# Designing a minibinder against a TfoX/Sxy family protein

A phenylalanine projects from a loop of the target, a bacterial TfoX/Sxy family protein, beside a patch of strands rich in methionine. A helical minibinder of 64 residues is modelled against this site. All structures and outcomes here are computed: they are plausible predictions that no measurement has verified.

Target sequence: MPHSRELAQRIAALVDGQDGVTQKHMFGGVAFLLRGNMFCGVTNNQLMVRVGPDAYEAALRRPHTTEMTFTGRPLRGFVYVNPAGFRTAPSLASWVRRAMAFVETLPPKRKRRAKPQPAKRQPTQPRSTKSTRRSGATSR

Starting binder: MDYRDLVKEAMKQFPDDLAKLSEEERKEFIKILEEALREKEGAENLNSVLFEAMVYFFEEMEEQ

Modelled complex:
């Protein structure tokens, strides 16, 4: 039960103070993003690491590392690492550093399209609504 | 177990996570999840499928 939470806390400690890092807790796991680009995550006691397409084949040759797939298609550049591959602090830090180094080569994620906002309100001079009122509201 | 039952199970287990998505995002995520669960035979890792669907979903929303 707390294994995935403990792993997420270890990652959070490694990236503490890094500008642009956020976490998303979804579906019993945690994803870590740098300026909107996902670089690692935690699910079912496994570490997901985004190493990128250039490092992908080399990462898959490492012990305790497996392919990540979705609907039979590989998610190229993403690997799973089992607990033995991140048990020590140096081993986890190495994976996290590699992932951050890759996503730093990516453009920052664009902000979600903000809803159009009205132009800043200008102070409007009342033209004719001052002391003359038709509704009979309070005397001002 | 039918994939529609698995989708209902996921929605019961993670209502807060689904509420974080916009209505449009939630509809697309459920389509992706249904497709993934329909193709799985003997799906015993619902959490893994959900997480993988989330990773795929965010890749699609960011950029190809």
């Amino acid at each position: 039960m707390p294994h995935s939470r403990e792993l997420a806390q270890r990652i959070a400690a490694l990236v503490d103070g890094q500008d642009g890092v956020t976490q998303k807790h979804m579906f019993g796991g945690v994803a870590f993003l740098l300026r909107g680009n996902m670089f690692c995550g935690v699910t079912n006691n496994q570490l997901m690491v985004r190493v990128g397409p250039d490092a992908y084949e080399a990462a898959l040759r490492r012990p305790h590392t497996t392919e990540m797939t979705f609907t039979g298609r590989p998610l190229r550049g993403f690997v799973y690492v089992n607990p033995a591959g991140f048990r020590t602090a140096p081993s986890l830090a190495s994976w996290v550093r590699r992932a951050m180094a890759f996503v730093e080569t990516l453009p920052p994620k664009r902000k979600r399209r903000a809803k159009p906002q009205p132009a800043k309100r200008q102070p409007t001079q009342p033209r004719s609504t001052k002391s003359t009122r038709r509704s009979g509201a309070t005397s001002r | 177990m039918d994939y529609r039952d698995l989708v209902k199970e996921a929605m019961k287990q993670f209502p807060d996570d689904l509420a974080k998505l916009s209505e449009e995002e939630r509809k697309e995520f459920i389509k992706i999840l249904e497709e993934a669960l329909r193709e799985k035979e003997g799906a015993e890792n619902l959490n893994s499928v959900l997480f993988e669907a989330m990773v795929y979903f965010f890749e699609e929303m960011e950029e190809q």

Each round makes replacements in the best design so far and is compared with it. Replaced residues belong to the binder, and the residues they contact belong to the target.

## Round 1

Problem: Phe29 packs on target Phe27, Ser48 grazes Asn44, and Ala53 meets Phe70. Phe51 covers Gly29, Val30, Gly41, Thr43 and Met48. With F29L/S48A/F51W/A53L, does predicted binding go up, down or stay flat?

Solution: Down. The variant has no reliable pose, so no single replacement can be blamed.

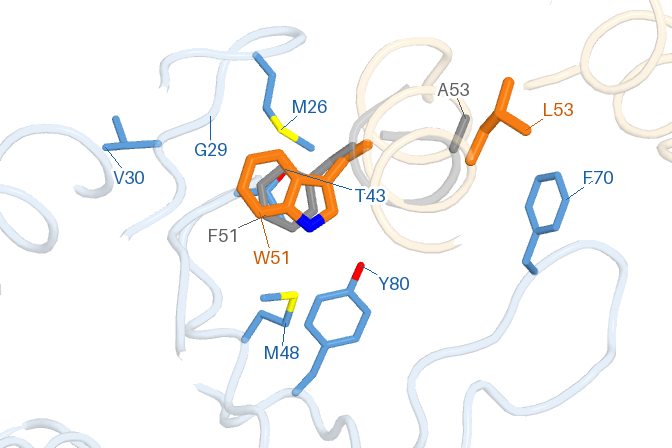
F51W and A53L near target Val30, Met48 and Phe70, with old side chains gray, new ones orange and target residues blue. Throughout, dashed lines are the polar contacts of just the one model drawn; the description keeps to bonds found in a majority of the models.

## Round 2

Problem: Asp17 touches target Met26 and Phe27, hydrogen bonding to the latter's backbone. Phe29 also meets Phe27, Tyr56 lies on Phe70 and Leu75, and Glu59 touches Phe78 and pairs with Arg50. Is D17N/F29N/Y56R/E59Q bad news for binding?

Solution: Yes, predicted binding suffers. No dependable pose emerges. Giving up two aromatic rings and a salt bridge may be too costly.

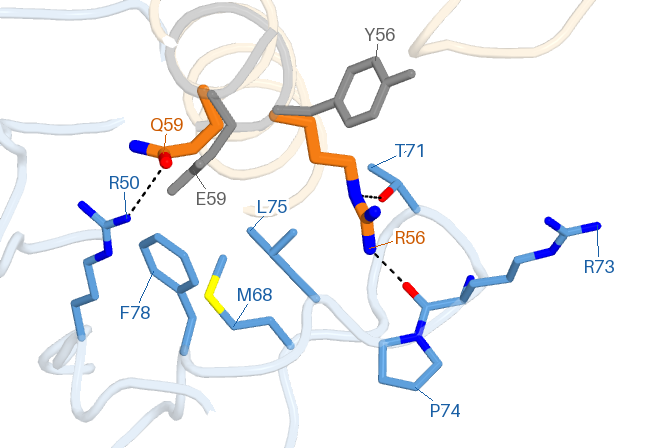
E59Q and Y56R near target Arg50, Leu75 and Phe78.

## Round 3

Problem: Leu18 packs on target Phe27 and Ile32 on Phe70. Glu52 touches Met68 and hydrogen bonds to Tyr80, while Glu63 has no steady partner. Would L18Y/I32F/E52L/E63L disrupt binding?

Solution: Yes, predicted binding is severely disrupted. The placement is uncertain, though the larger rings may crowd the site, and leucine cannot keep the bond to Tyr80.

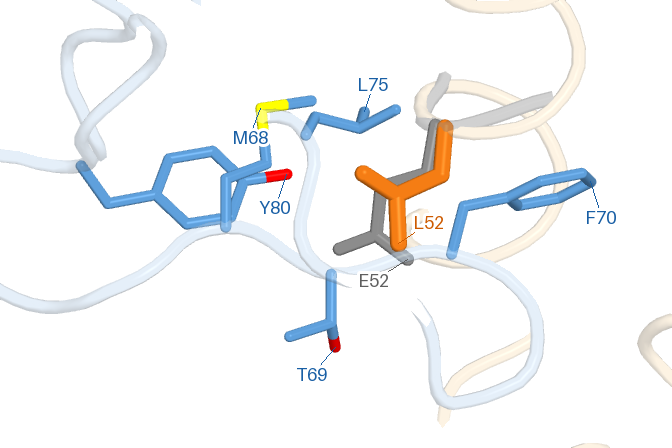
E52L, laid onto the earlier pose, near target Met68 and Tyr80.

## Round 4

Problem: Leu50 packs on target Phe27. We need a binder at least as good as the best design so far. Does L50V clear that bar?

Solution: Yes, it roughly matches it in the prediction, but is not adopted. Valine still reaches Phe27, so the extra carbon seems dispensable.

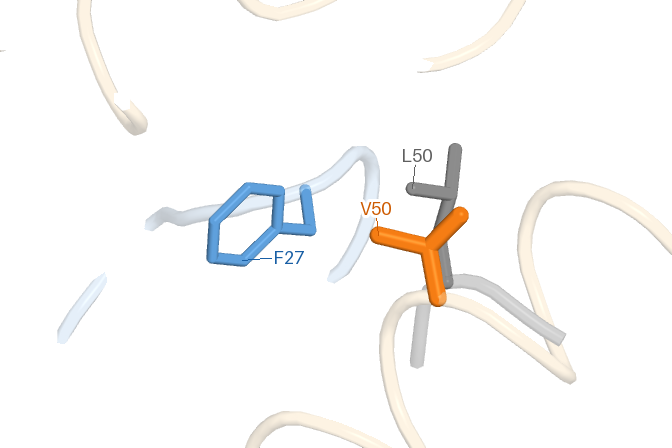
L50V beside target Phe27.

## Round 5

Problem: Phe14 touches target Phe27, Ile32 touches Phe70, and Ile30 has no steady contact. Phe51 covers the strands around Val30 and Met48. Does F14Y/I30L/I32L/F51W weaken or strengthen the predicted association?

Solution: It strengthens it, and all four replacements carry forward. Tyr14 and Leu32 keep their partners, Leu30 stays clear, and Trp51 adds target Ala31. Glycines leave room on this surface, which may suit the broad indole ring. However, F51W is not isolated here and was also part of the unsuccessful first round.

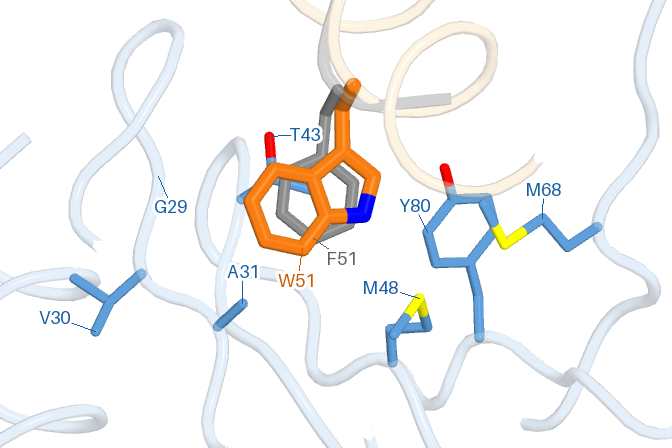
F51W against target Gly29, Val30, Ala31, Thr43 and Met48.

## Round 6

Problem: Ala53 packs on target Phe70. Would you expect A53T to help the binder engage?

Solution: Yes, it is predicted to help, and it is kept. Thr53 still meets Phe70, while binder Glu39 gains target Thr71, and binder Met54 and Phe58 now touch Met26. A slightly larger side chain probably fits more snugly against the ring.

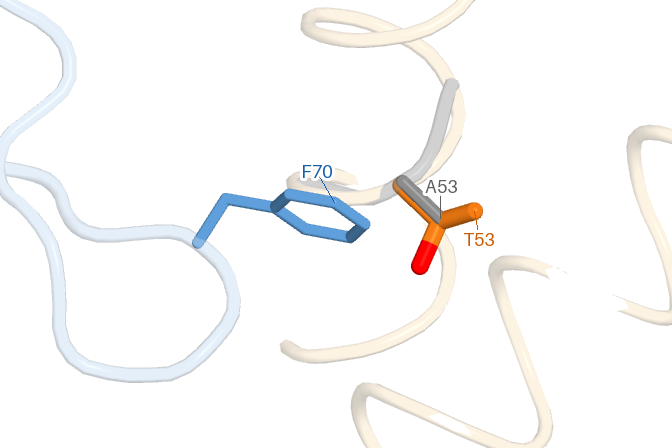
A53T beside target Phe70.

## Round 7

Problem: Leu50 and Met54 pack on target Phe27, and Met54 also on Met26. Phe58 meets Met26 and Arg112, with a backbone hydrogen bond to Lys109, which Glu63 grazes. Is predicted binding up, down or flat with L50A/M54I/F58Y/E63A?

Solution: Down. Ala50 and Ile54 keep their partners, but Tyr58 trades Arg112 and Lys109 for Met38. Binder Ser48 and Glu59 lose hydrogen bonds. Reshaping this hydrophobic cluster may disturb its polar rim.

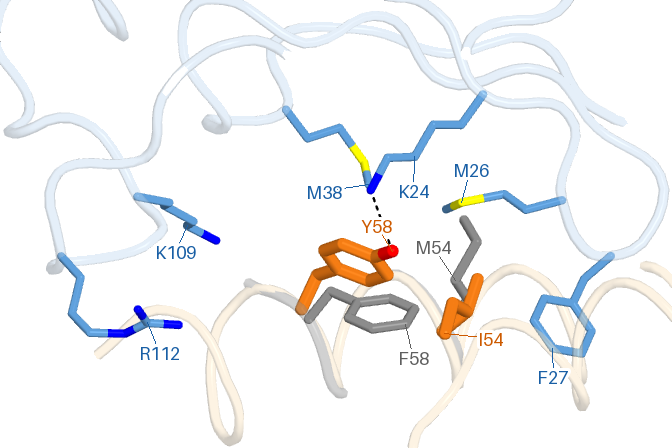
F58Y and M54I near target Met26, Phe27, Met38 and Arg112.

## Round 8

Problem: Glu34 has no steady target contact. Does E34R spell trouble for binding?

Solution: No, the prediction is neutral, and Glu34 stays. Arginine finds no partner either, which probably explains why reversing the charge matters so little.

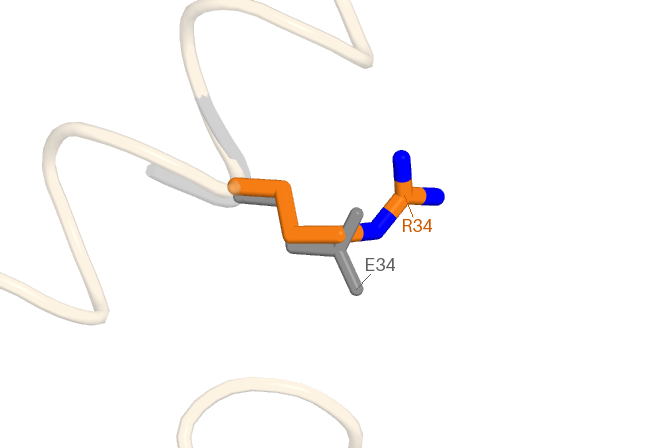
E34R, with no target residue close enough to draw.

## Round 9

Problem: Glu60 packs on target Leu75. Would E60Q disrupt binding?

Solution: No, predicted binding looks undisturbed, and the replacement is not kept. Gln60 leaves Leu75 and binder Glu59 lets go of Met38, suggesting that these contacts contribute little.

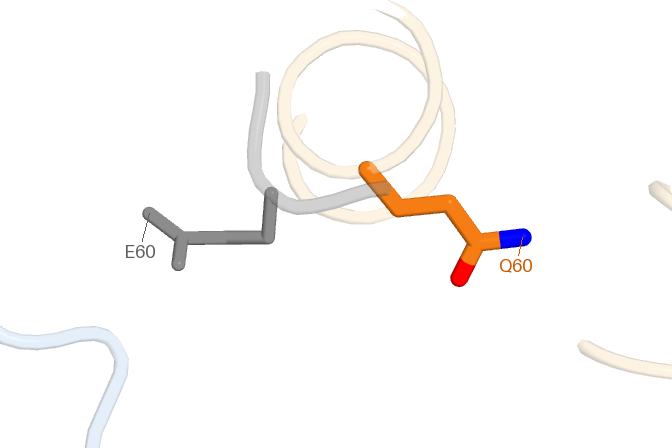
E60Q, with the old binder laid onto the new pose and no target residue close enough to draw.

## Round 10

Problem: Glu25 pairs with target Arg112, Leu50 meets Phe27, and Glu52 touches Met68 and bonds to Tyr80. Val55 rests on Met48, Met68 and Phe78. Does E25W/L50I/E52N/V55I at least equal the best design so far?

Solution: No, its predicted binding falls short. Ile50 keeps Phe27, Ile55 adds Met38 and Leu75, and Asn52 swaps Met68 for Thr69 while still bonding to Tyr80. Trp25 loses the salt bridge, and binder Trp51 shifts from Gly41 toward Tyr80. The added contacts may come with a poorer fit.

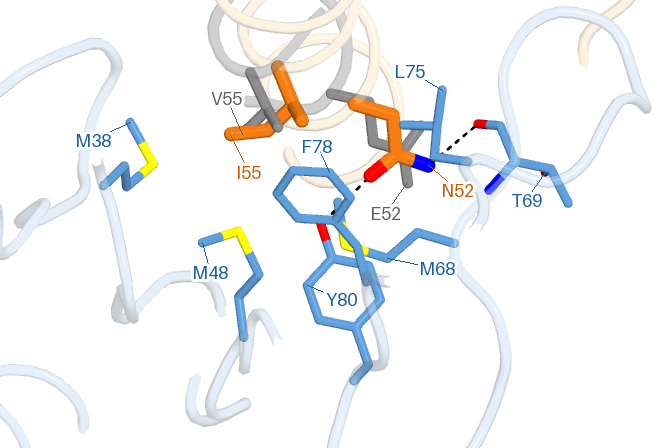
V55I and E52N near target Met48, Met68, Thr69 and Tyr80.

## Round 11

Problem: Met1 has no steady contact, and Glu60 touches target Leu75. Asn45 grazes Asn44, while Asn47 skims Phe27, Thr43 and Asn44. Does M1Q/N45D/N47K/E60R weaken or strengthen the predicted association?

Solution: It does neither, and nothing carries forward. Asp45 and Lys47 only brush the target, while Gln1 and Arg60 have no steady partners. Such loosely engaged positions seem tolerant of changes in charge.

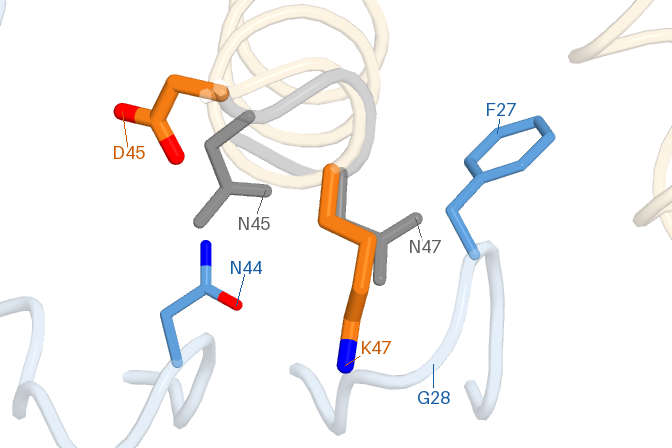
N47K and N45D near target Phe27, Gly28 and Asn44.

## Round 12

Problem: Lys20 hydrogen bonds to the backbone of target His25, and Ser48 bonds to Asn44. Asn47 skims Phe27, Thr43 and Asn44, and Leu50 packs on Phe27. Should K20E/N47Q/S48K/L50V help engagement?

Solution: Yes, it should help according to the model, and all four are kept. Gln47 packs on Gly28 and hydrogen bonds to Thr43, Asn44 and the Phe27 backbone. Lys48 moves onto Tyr80, Val50 keeps Phe27, Glu20 loses its contact, and binder Met54 gains Met38. Glutamine's longer reach is a plausible cause, though it is not tested alone.

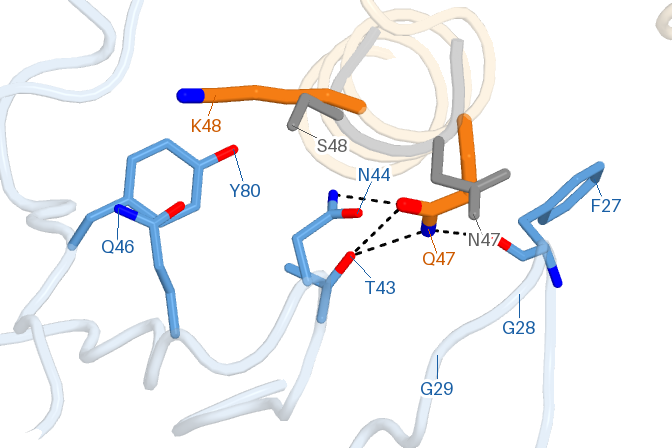
N47Q and S48K near target Phe27, Thr43, Asn44 and Tyr80.

## Round 13

Problem: Ala19 has no steady contact, Tyr56 lies on target Phe70 and Leu75, and Glu60 grazes Leu75, Arg76 and Phe78. Glu59 pairs with Arg50 and Lys109 and contacts Met38 and Phe78. Up, down or flat: where does A19L/Y56W/E59Y/E60D take predicted binding?

Solution: Down. Trp56 adds Arg73, but Tyr59 touches only Leu75 and Phe78. Although binder Glu62 picks up Arg50, losing both salt bridges at position 59 is a likely cost.

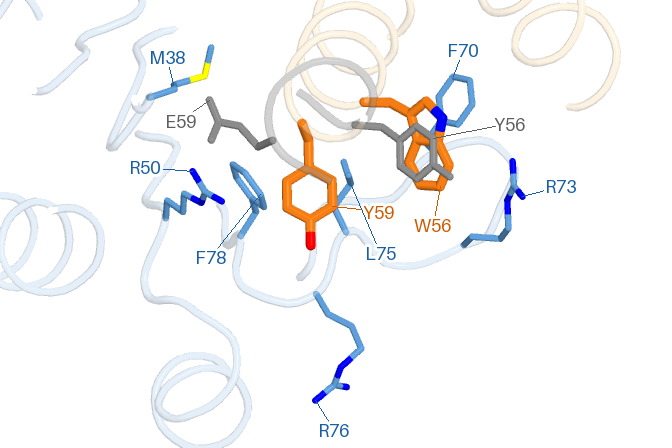
E59Y and Y56W near target Arg50, Phe70, Leu75 and Phe78.

## Round 14

Problem: Tyr14 packs on target Phe27, and Met54 spans Met26, Phe27 and Met38. Glu23 and Glu62 lack steady partners. Is Y14F/E23Q/M54L/E62D bad news for binding?

Solution: Yes, binding is predicted to suffer. Phe14 keeps Phe27 and Asp62 gains a salt bridge to Lys109, but Leu54 misses Met38. The new charge pair may not make up for poorer packing.

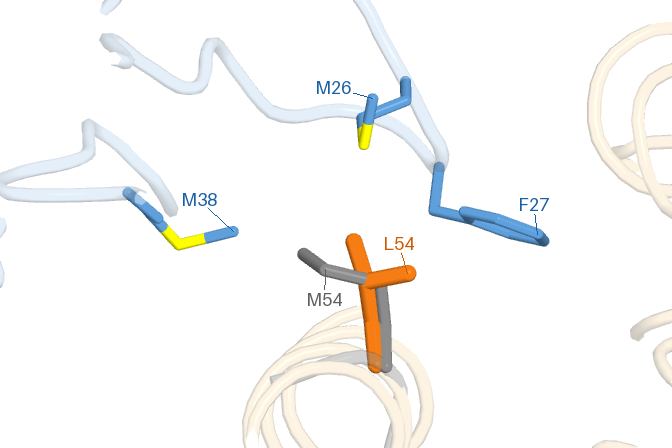
M54L near target Met26, Phe27 and Met38.

## Round 15

Problem: Glu39 packs on target Thr71, and Glu60 grazes Leu75, Arg76 and Phe78. Glu23 and Lys40 have no steady contacts. Would E23L/E39P/K40E/E60T disrupt binding?

Solution: Yes, modelled binding is impaired. Pro39 loses Thr71, and Thr60 brushes only Phe78. Proline lacks a backbone amide hydrogen, so it may also unsettle the end of the binder's third helix.

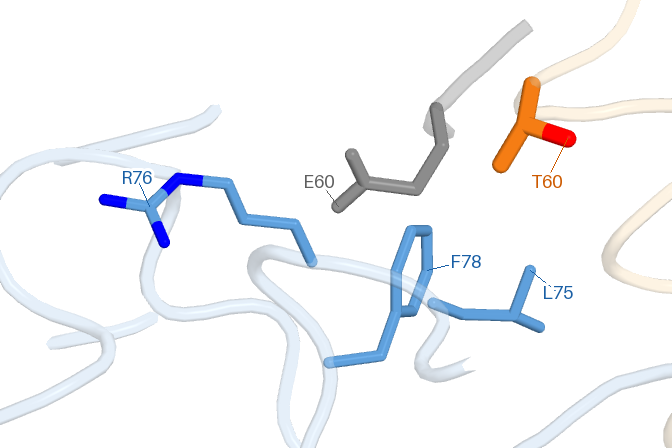
E60T near target Leu75, Arg76 and Phe78.

## Round 16

Problem: Tyr14 meets target Phe27, and Val55 rests on Met48, Met68 and Phe78. Phe58 packs on Met26 and Arg112 and bonds to Lys109, while Glu60 grazes the Phe78 region. Is Y14E/V55T/F58N/E60M at least as good as the best design so far?

Solution: No, it falls far short in the prediction. Glu14 bonds to the Phe27 backbone and Met60 packs on Phe78, but Thr55 loses Met48 and Asn58 keeps only its backbone bond. Binder Asp17, Leu18 and Phe29 all stop packing on Phe27. Polar groups probably serve these hydrophobic surfaces poorly.

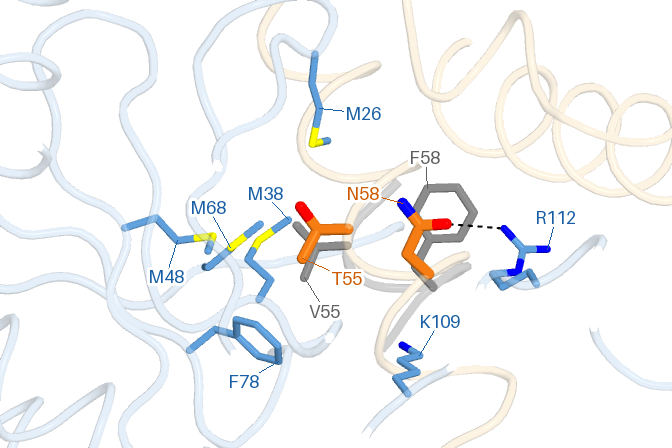
V55T and F58N near target Met26, Met48, Met68 and Phe78.

## Round 17

Problem: Glu25 forms a salt bridge with target Arg112. Ala19, Glu62 and Glu63 have no steady contacts. Does A19G/E25D/E62L/E63D weaken or strengthen the predicted association?

Solution: It weakens it greatly, and the pose shifts. Asp25 leaves Arg112 for Pro126, Leu62 brushes Lys109 and Pro126, and Asp63 pairs with Lys109. Glycine may loosen the second helix, and aspartate may be too short for the old bridge, but the contacts hardly explain so large a drop.

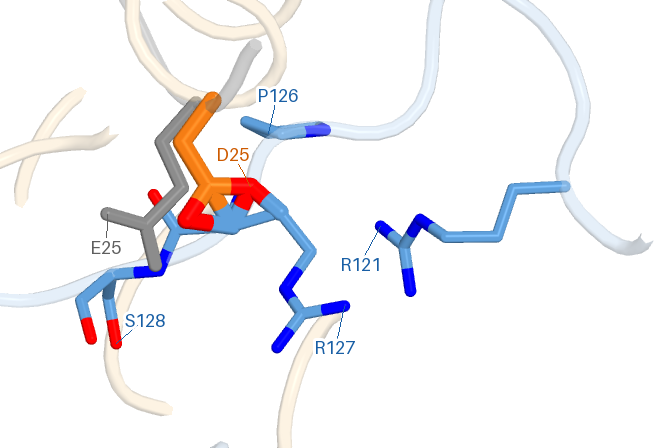
E25D near target Arg121, Pro126 and Arg127, with the old binder laid onto the new pose.

## Round 18

Problem: Met54 spans target Met26, Phe27 and Met38. Would you expect M54L alone to help engagement?

Solution: No, it is predicted to hinder it. Leu54 again misses Met38, and binder Phe58 loses Met26 and its bond to Lys109. Methionine's long, unbranched chain probably fits where leucine, and perhaps the isoleucine of round 7, fits less well.

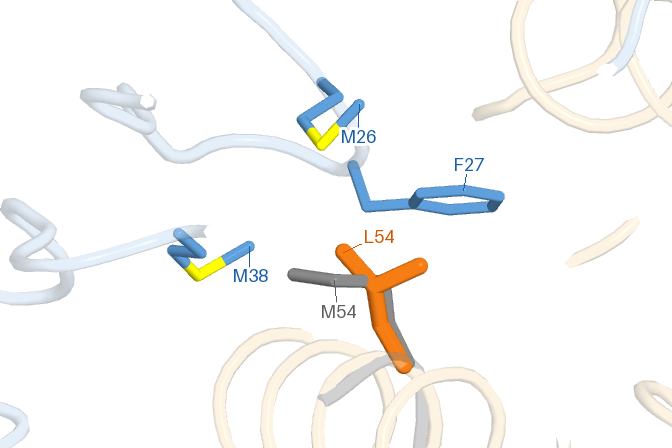
M54L beside target Met26, Phe27 and Met38.

## Round 19

Problem: Asn45 grazes target Asn44, and Gln47 bonds to Phe27, Thr43 and Asn44. Glu52 contacts Met68 and Tyr80, and Met54 spans Met26, Phe27 and Met38. Is predicted binding up, down or flat with N45D/Q47K/E52N/M54L?

Solution: Down. Asp45 and Lys47 merely brush Asn44, Asn52 adds Thr69, and Leu54 misses Met38. M54L is unfavorable alone, so the cost of losing the Gln47 hydrogen bonds cannot be separated out.

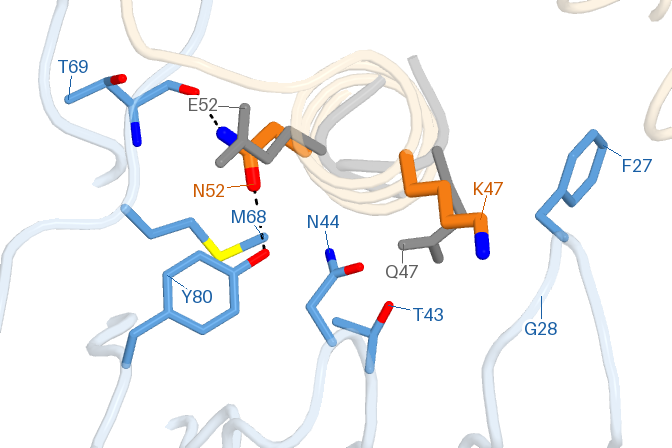
E52N and Q47K near target Phe27, Thr43, Asn44, Thr69 and Tyr80.

## What this target wants

The best design overall comes from round 12 and carries F14Y/K20E/I30L/I32L/N47Q/S48K/L50V/F51W/A53T. It is predicted to bind far better than the start, with a confidently modelled interface.

Final binder: MDYRDLVKEAMKQYPDDLAELSEEERKEFLKLLEEALREKEGAENLQKVVWETMVYFFEEMEEQ

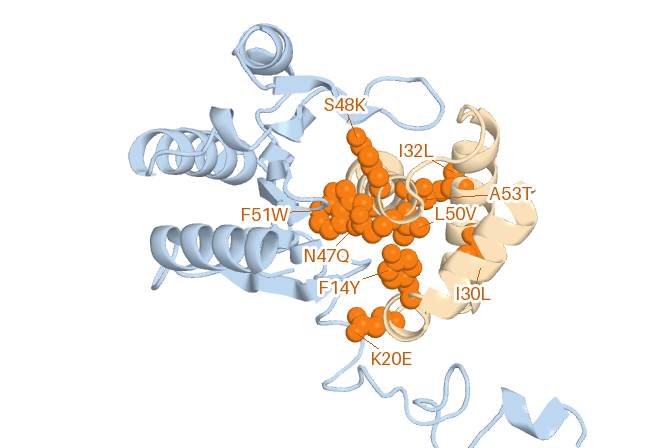
The final complex, with the target pale blue, the binder pale orange and side chains that differ from the start as orange spheres.

The predictions favor enclosing target Phe27 with hydrophobic and aromatic side chains: binder Tyr14, Leu18, Phe29, Val50 and Met54. The fourth helix carries most of the interface. Trp51 covers the strands, Val55 meets target Met48, Met68 and Phe78, and Phe58 rests on Met26. Binder Leu32, Ala36, Thr53 and Tyr56 surround target Phe70. Single replacements give the clearest support to threonine over alanine at 53 and methionine over leucine at 54.

Around the rim, the favored design uses polar groups that can reach a partner. Binder Asp17 and Gln47 bond to the Phe27 backbone, Gln47 also to Thr43 and Asn44, and Glu52 to Tyr80. Binder Glu25 and Glu59 pair with the target's basic residues. Positions 34 and 60 appear tolerant.

The predictions argue against branching at 54. On weaker evidence from grouped replacements, they also disfavor small polar residues at 55 and 58, removing the glutamates at 25, 52 or 59, and putting glycine or proline in the helices.